# Side-chain swaps in an antibody Fv against a bacterial Rieske protein

A loop glutamate, ringed by aromatic and basic side chains of the starting antibody, stands out in an acidic site on a bacterial Rieske domain-containing protein. All complexes here are predicted, and each effect on binding is computed from the modelled interface, not measured.

Target: MEDFVPVKKVSELPPGKMTWVSVEGERVLLANVEGMFYALEDVCGHQRVALSKGSLEGYEVECPLHFARFDVRTGEFMLGPVAEDVPTYDVRVEDDTVYVKREPND

Starting Fv: VH: QVQLVQSGAEVKKPGASVKVSCKAFGYTFTDYYIHWVRQAPGQGLEWVGWIKASSGNINYAQKFQGRVTMTRDTSISTAYMELSRLRSDDTAVYYCARDKLRPRRIDIWGQGTMVTVSS VL: DIQMTQSPSSVSASVGDRVTIACRASESVRRDLNWYQQRPGKAPQLLIYAASKLQSGVPSRFSGSGSGTDFTLTINSLQPEDFATYYCQQGFDMPRTFGGGTKLEIK

Numbering is sequential along each chain and follows no antibody scheme. Binder residues are labelled VH or VL, and unlabelled residues belong to the target. The glutamate is Glu84, in a site that also includes Glu26, Glu41, Glu76, Asp85, Glu103 and Asp106. Each variant is made from, and compared with, the baseline, the best design so far.

## VH aspartate 99 to glutamine and leucine 101 to lysine

Both swaps fall in CDR-H3, where VH Asp99 has no stable target contact and VH Leu101 rests against Glu84. Predicted affinity increases, and the variant becomes the baseline. VH Gln99 hydrogen-bonds to Glu84, while VH Lys101 only grazes Asp85. A more positive loop probably suits this acidic surface, though neither swap can be credited alone.

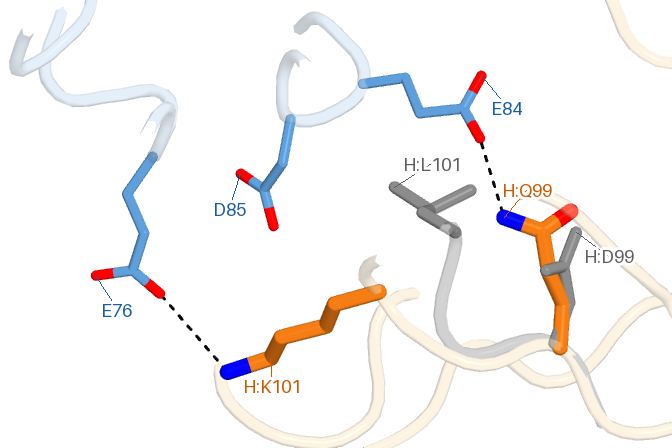
VH aspartate 99 to glutamine and leucine 101 to lysine, with the old binder laid onto the new pose, old side chains gray, new ones orange, and target Glu76, Glu84 and Asp85 blue. Here and below, any dashes link polar atoms that lie close in one sampled model; a bond that most other predictions lack is treated as absent in the text.

## VH tyrosine 33 to arginine and isoleucine 58 to methionine, VL arginine 30 to lysine

VH Tyr33 in CDR-H1 lies against Glu84 and hydrogen-bonds to Asp85, VH Ile58 in CDR-H2 brushes Val82, and VL Arg30 in CDR-L1 forms a salt bridge with Glu26. Replacing them is predicted to impair binding severely. No reliable complex emerges to show new contacts, but added positive charge apparently cannot make up for what is lost.

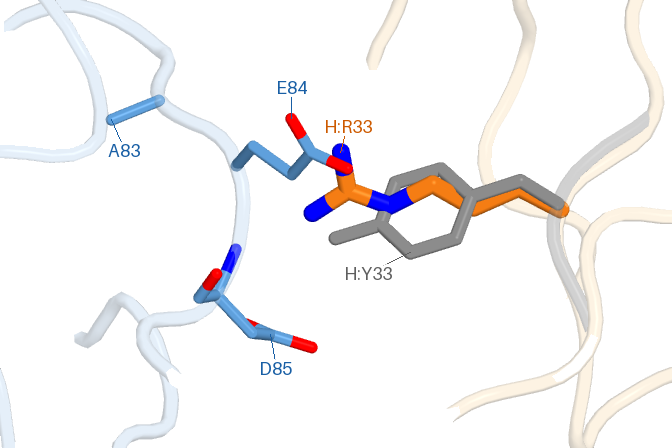
VH tyrosine 33 to arginine, overlaid on the earlier pose beside Ala83, Glu84 and Asp85.

## VH glutamine 99 to asparagine, VL lysine 53 to tyrosine

This variant shortens VH Gln99, which hydrogen-bonds to Glu84, and replaces VL Lys53 of CDR-L2, the salt-bridge partner of Glu103. Predicted affinity decreases. VH Asn99 scarcely reaches Glu84, and VL Tyr53 meets Glu103 through packing and a hydrogen bond. VL Arg30 also leaves Glu26 and sits near the like-charged Arg27. The lost charge pairs are a plausible cause.

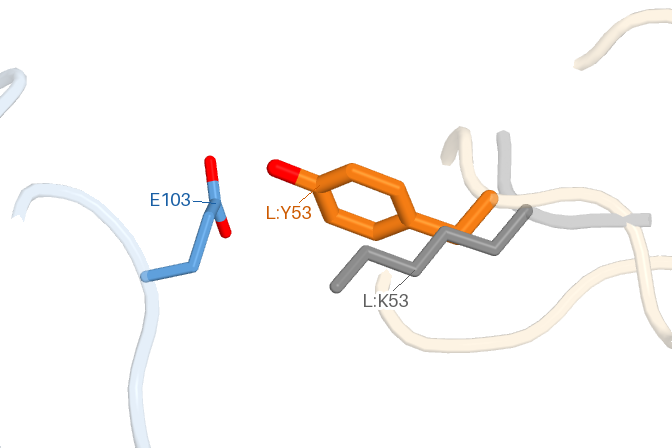
VL lysine 53 to tyrosine beside Glu103.

## VH arginine 104 to asparagine, VL arginine 30 to histidine

VH Arg104 in CDR-H3 forms salt bridges with Glu41 and Glu84 and leans on Pro87, while VL Arg30 pairs with Glu26. With both swapped, predicted affinity decreases sharply. The Fv cannot be placed with confidence, perhaps because shorter, largely neutral side chains cannot hold these carboxylates.

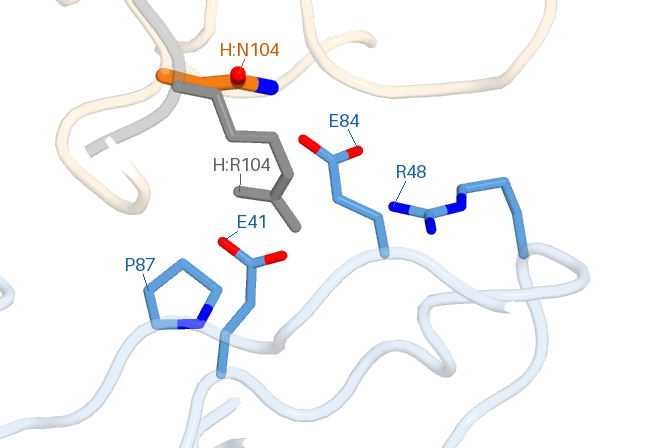
VH arginine 104 to asparagine, overlaid on the earlier pose among Glu41, Glu84 and Pro87.

## VL arginine 30 to tyrosine, lysine 53 to valine and arginine 96 to isoleucine

The outgoing residues form salt bridges with Glu26, Glu103 and, from CDR-L3, Glu84, respectively. The swaps are predicted to diminish binding greatly, and the binding mode becomes uncertain. Removing a positive charge from every VL CDR is the likely reason, although the individual costs are unknown.

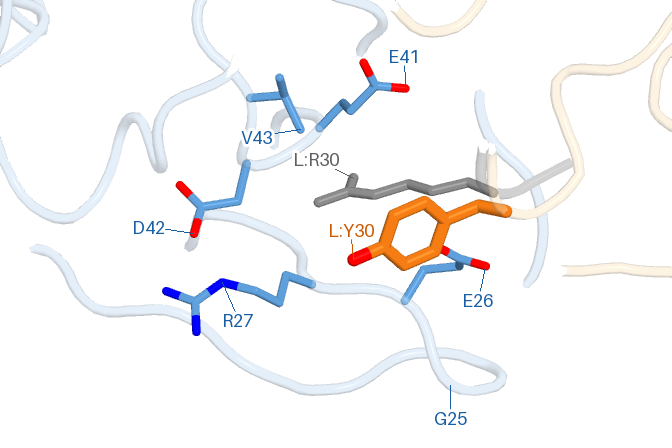
VL arginine 30 to tyrosine, overlaid on the earlier pose near Glu26, Arg27 and Glu41.

## VH glutamine 99 to serine, lysine 101 to proline and proline 103 to lysine

Within CDR-H3, VH Gln99 hydrogen-bonds to Glu84, VH Lys101 skims Asp85 and VH Pro103 rests on Asp106. Predicted affinity is essentially unchanged, so the baseline stays. VH Ser99 has no stable contact, VH Pro101 packs against Asp85, and VH Lys103 adds a salt bridge to Asp106 and a hydrogen bond to its backbone. Gains and losses may cancel, or each may be small.

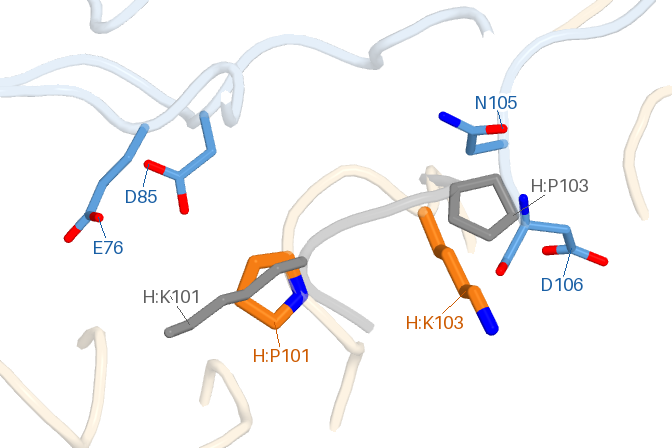
VH lysine 101 to proline and proline 103 to lysine near Asp85, Asn105 and Asp106.

## VH tryptophan 50 to leucine and isoleucine 58 to valine

In CDR-H2, VH Trp50 covers Val82, Ala83 and Glu84, whereas VH Ile58 just reaches Val82. The smaller pair is predicted to impair binding heavily, and no dependable pose results. Losing the broad indole ring seems the likelier cause, though the swaps are not tested apart.

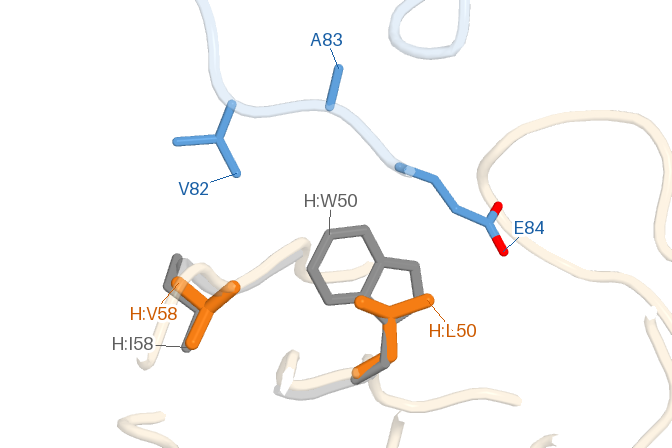
VH tryptophan 50 to leucine and isoleucine 58 to valine beside Val82, Ala83 and Glu84.

## VH tyrosine 33 to asparagine and arginine 104 to histidine

Both outgoing residues touch Glu84. VH Tyr33 also hydrogen-bonds to Asp85, and VH Arg104 reaches Glu41 and Pro87. Predicted affinity decreases steeply, leaving no trustworthy model of the contacts. The replacements presumably lack the reach, and the histidine the dependable charge, to engage the same groups.

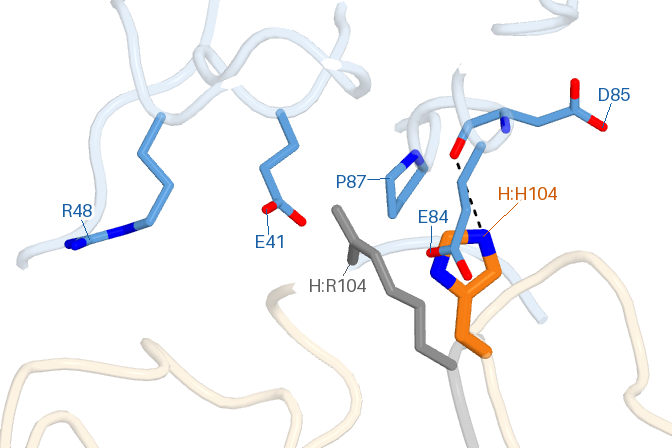
VH arginine 104 to histidine among Glu41, Glu84, Asp85 and Pro87.

## VH lysine 101 to asparagine and proline 103 to lysine

VH Lys101 touches Asp85 only lightly, and VH Pro103 sits against Asp106. Swapping them leaves predicted affinity about the same, and neither change is kept. VH Asn101 remains marginal, while VH Lys103 hydrogen-bonds to the backbone of Asn105 and Asp106. Net charge is conserved, and bonds to a possibly mobile chain end may be worth little.

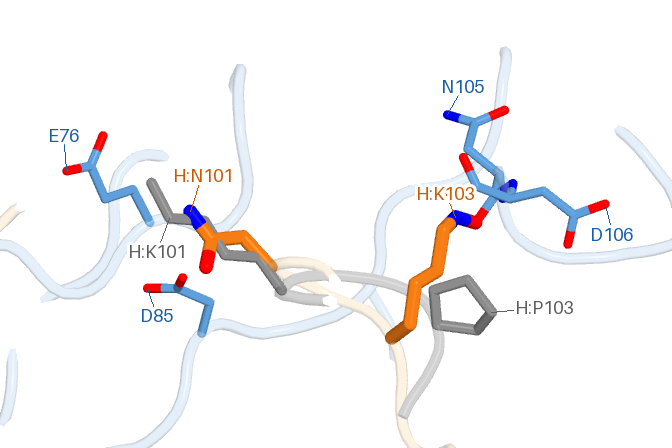
VH lysine 101 to asparagine and proline 103 to lysine near Asp85, Asn105 and Asp106.

## VH arginine 102 to serine, VL lysine 53 to glycine and arginine 96 to leucine

VH Arg102 in CDR-H3 hydrogen-bonds to the Thr74 backbone and lies on Pro87. VL Lys53 pairs with Glu103, and VL Arg96 with Glu84. A large decrease in predicted affinity follows, and the pose is unresolved. Stripping positive charge from opposite these glutamates probably contributes.

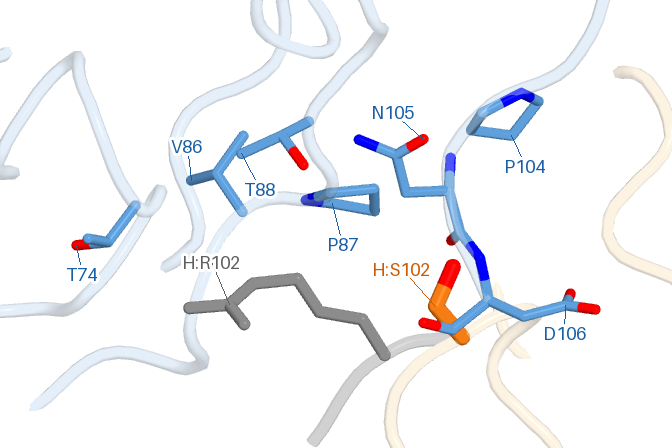
VH arginine 102 to serine, overlaid on the earlier pose near Thr74, Pro87 and Asp106.

## VL phenylalanine 92 to valine and arginine 96 to isoleucine

In CDR-L3, VL Phe92 packs against Val43 and Arg48, and VL Arg96 bridges to Glu84. This variant is predicted to diminish binding drastically and yields no convincing complex. Every hydrophobic replacement of VL Arg96 accompanies a large loss, suggesting that Glu84 needs a polar partner there, but other swaps are always present.

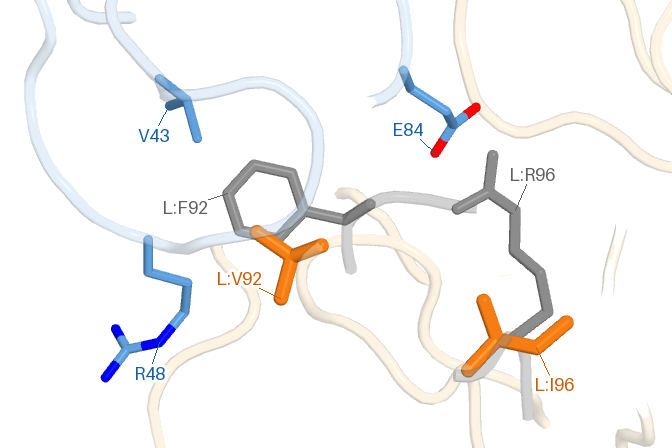
VL phenylalanine 92 to valine and arginine 96 to isoleucine with Val43, Arg48 and Glu84.

## VH arginine 102 to leucine and proline 103 to lysine, VL arginine 96 to lysine

Before these swaps, VH Arg102 contacts Thr74 and Pro87, VH Pro103 touches Asp106, and VL Arg96 pairs with Glu84. The combination is predicted to boost binding and becomes the baseline.

VL Lys96 preserves the salt bridge, VH Leu102 settles against Gly75 and Asp85, and VH Lys103 hydrogen-bonds to the Asp106 backbone. Elsewhere, VH Arg104 gains a hydrogen bond to the Asp85 backbone and VL Arg30 a salt bridge to Glu41, while VH Tyr33 stops packing against Glu84. The benefit may lie in this collective adjustment, since earlier variants with VH Lys103 show no gain.

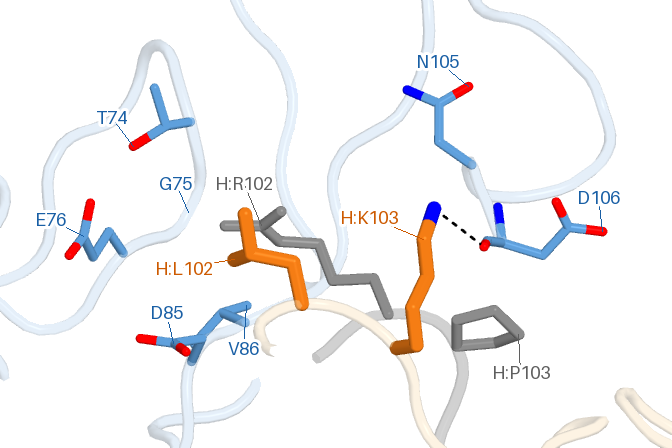
VH arginine 102 to leucine and proline 103 to lysine near Thr74, Gly75, Asp85 and Asp106.

## VH leucine 102 to glutamine and isoleucine 106 to phenylalanine

VH Leu102 lies against Gly75 and Asp85, while VH Ile106, further along CDR-H3, has no lasting target contact. The swaps are predicted to improve binding, and both enter the baseline. VH Gln102 restores the hydrogen bond to the Thr74 backbone and packs against Asp85 and Pro87, so an amide may suit this polar spot better than leucine. VH Phe106 stays off the target, and contacts cannot explain any part it plays.

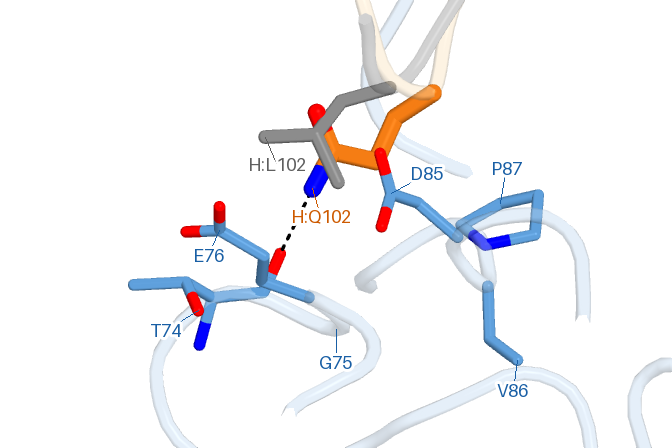
VH leucine 102 to glutamine among Thr74, Gly75, Asp85 and Pro87.

## VH glutamine 102 to valine, VL lysine 96 to histidine

Here the swaps replace VH Gln102, bonded to the Thr74 backbone, and VL Lys96, paired with Glu84. Predicted affinity decreases. VH Val102 packs along Asp85, Val86 and Pro87 without that bond, and VL His96 offers Glu84 a hydrogen bond and packing in place of a salt bridge. Glu84 also loses its bond to VH Gln99 and its bridge to VH Arg104. Its new contacts with VH Trp50 and VL Met94 apparently cannot replace charged partners.

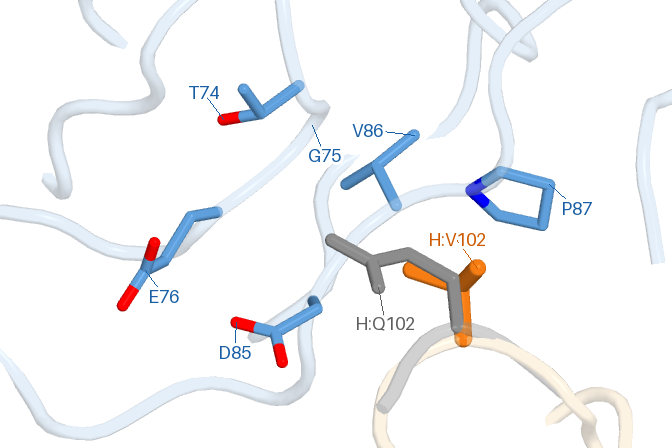
VH glutamine 102 to valine near Thr74, Asp85, Val86 and Pro87.

## VH arginine 104 to glutamine, VL serine 28 to leucine and aspartate 32 to serine

VH Arg104 now engages Glu41, Glu84, the Asp85 backbone and Pro87. In CDR-L1, VL Ser28 has no regular partner and VL Asp32 sits near the like-charged Glu41. The variant is predicted to impair binding severely. VH Gln104 merely brushes Glu41 and Pro87, and neither new VL residue holds a contact. Losing the arginine's salt bridges probably outweighs any relief from repulsion.

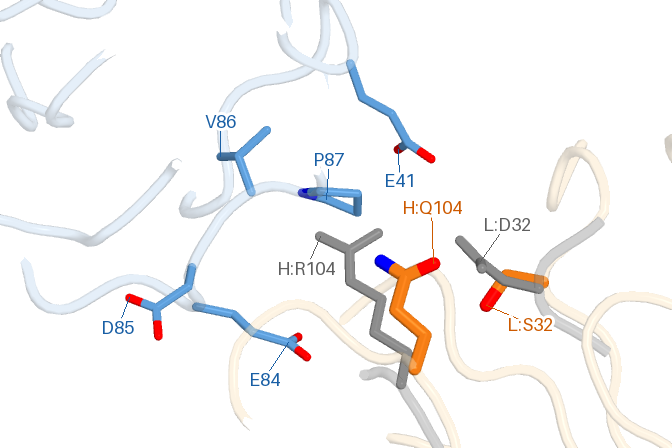
VH arginine 104 to glutamine and VL aspartate 32 to serine near Glu41, Glu84 and Pro87.

## VH tyrosine 33 to phenylalanine and arginine 104 to glycine, VL arginine 30 to tyrosine

VH Tyr33 hydrogen-bonds to Asp85, VH Arg104 spans Glu41 and Glu84, and VL Arg30 holds Glu26 and the Arg27 backbone. Predicted affinity decreases greatly, with no secure placement of the Fv. The combined loss of the hydroxyl and the guanidinium groups is a plausible explanation, but their shares cannot be separated.

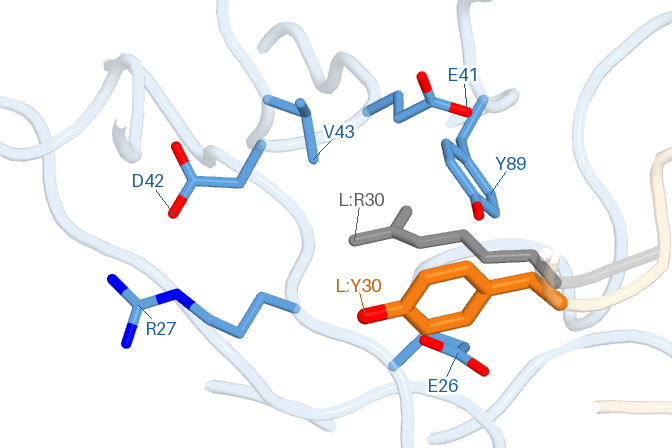
VL arginine 30 to tyrosine, overlaid on the earlier pose beside Glu26, Arg27 and Glu41.

## VH glutamine 99 to serine, VL aspartate 32 to lysine

One swap shortens VH Gln99, which hydrogen-bonds to Glu84, and the other reverses the charge of VL Asp32 beside Glu41. Predicted affinity holds roughly steady, and the baseline is retained. VH Ser99 loses the hydrogen bond. VL Lys32 forms a salt bridge with Glu41, but VH Arg104 gives up its own, so the glutamate seems simply to exchange partners.

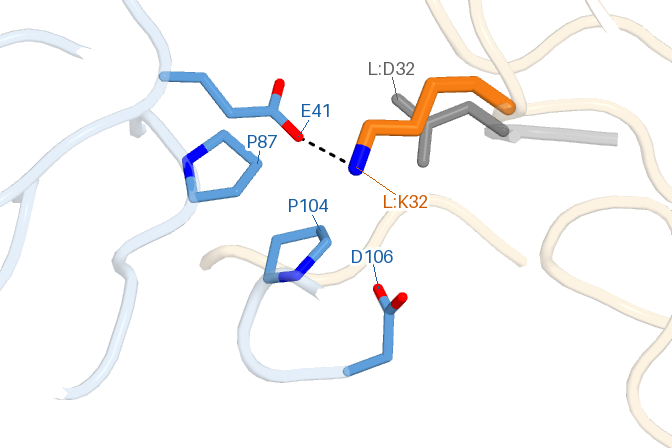
VL aspartate 32 to lysine near Glu41, Pro87 and Asp106.

## The resulting design

The best design is the variant that introduces VH Gln102 and VH Phe106. It also inherits VH Gln99, VH Lys101, VH Lys103 and VL Lys96. Its predicted affinity is far above that of the starting Fv, although confidence in the modelled interface is only moderate.

Final Fv: VH: QVQLVQSGAEVKKPGASVKVSCKAFGYTFTDYYIHWVRQAPGQGLEWVGWIKASSGNINYAQKFQGRVTMTRDTSISTAYMELSRLRSDDTAVYYCARQKKQKRRFDIWGQGTMVTVSS VL: DIQMTQSPSSVSASVGDRVTIACRASESVRRDLNWYQQRPGKAPQLLIYAASKLQSGVPSRFSGSGSGTDFTLTINSLQPEDFATYYCQQGFDMPKTFGGGTKLEIK

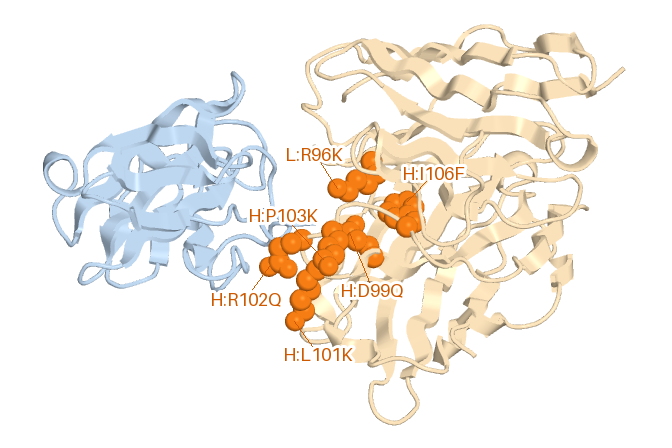
The whole final complex, with the target pale blue, the binder pale orange, and side chains that differ from the start as orange spheres.

## What the target asks of a binder

The predictions favor positive side chains placed to meet particular carboxylates. Glu84 is best served by lysine or arginine at VL 96 and by arginine at VH 104, which also reaches Glu41. Around them, VL Arg30 pairs with Glu26, VL Lys53 with Glu103 and Asp106, and the untested VH Lys52 with Glu76 and Asp85. The favored designs also keep VH Trp50 across Val82 to Glu84 and VH Tyr33 hydrogen-bonded to Asp85.

In CDR-H3, the predictions favor a neutral polar residue over aspartate at VH 99, and a side chain at VH 102 that both packs and hydrogen-bonds, such as glutamine. VH 101 and VH 103 appear more tolerant. The changes to avoid are neutralizing the partners of Glu84, shrinking the aromatic residues and removing several salt bridges together, while an extra charge that only displaces an existing partner appears to offer little. Because every variant combines swaps, these preferences for single positions remain inferences.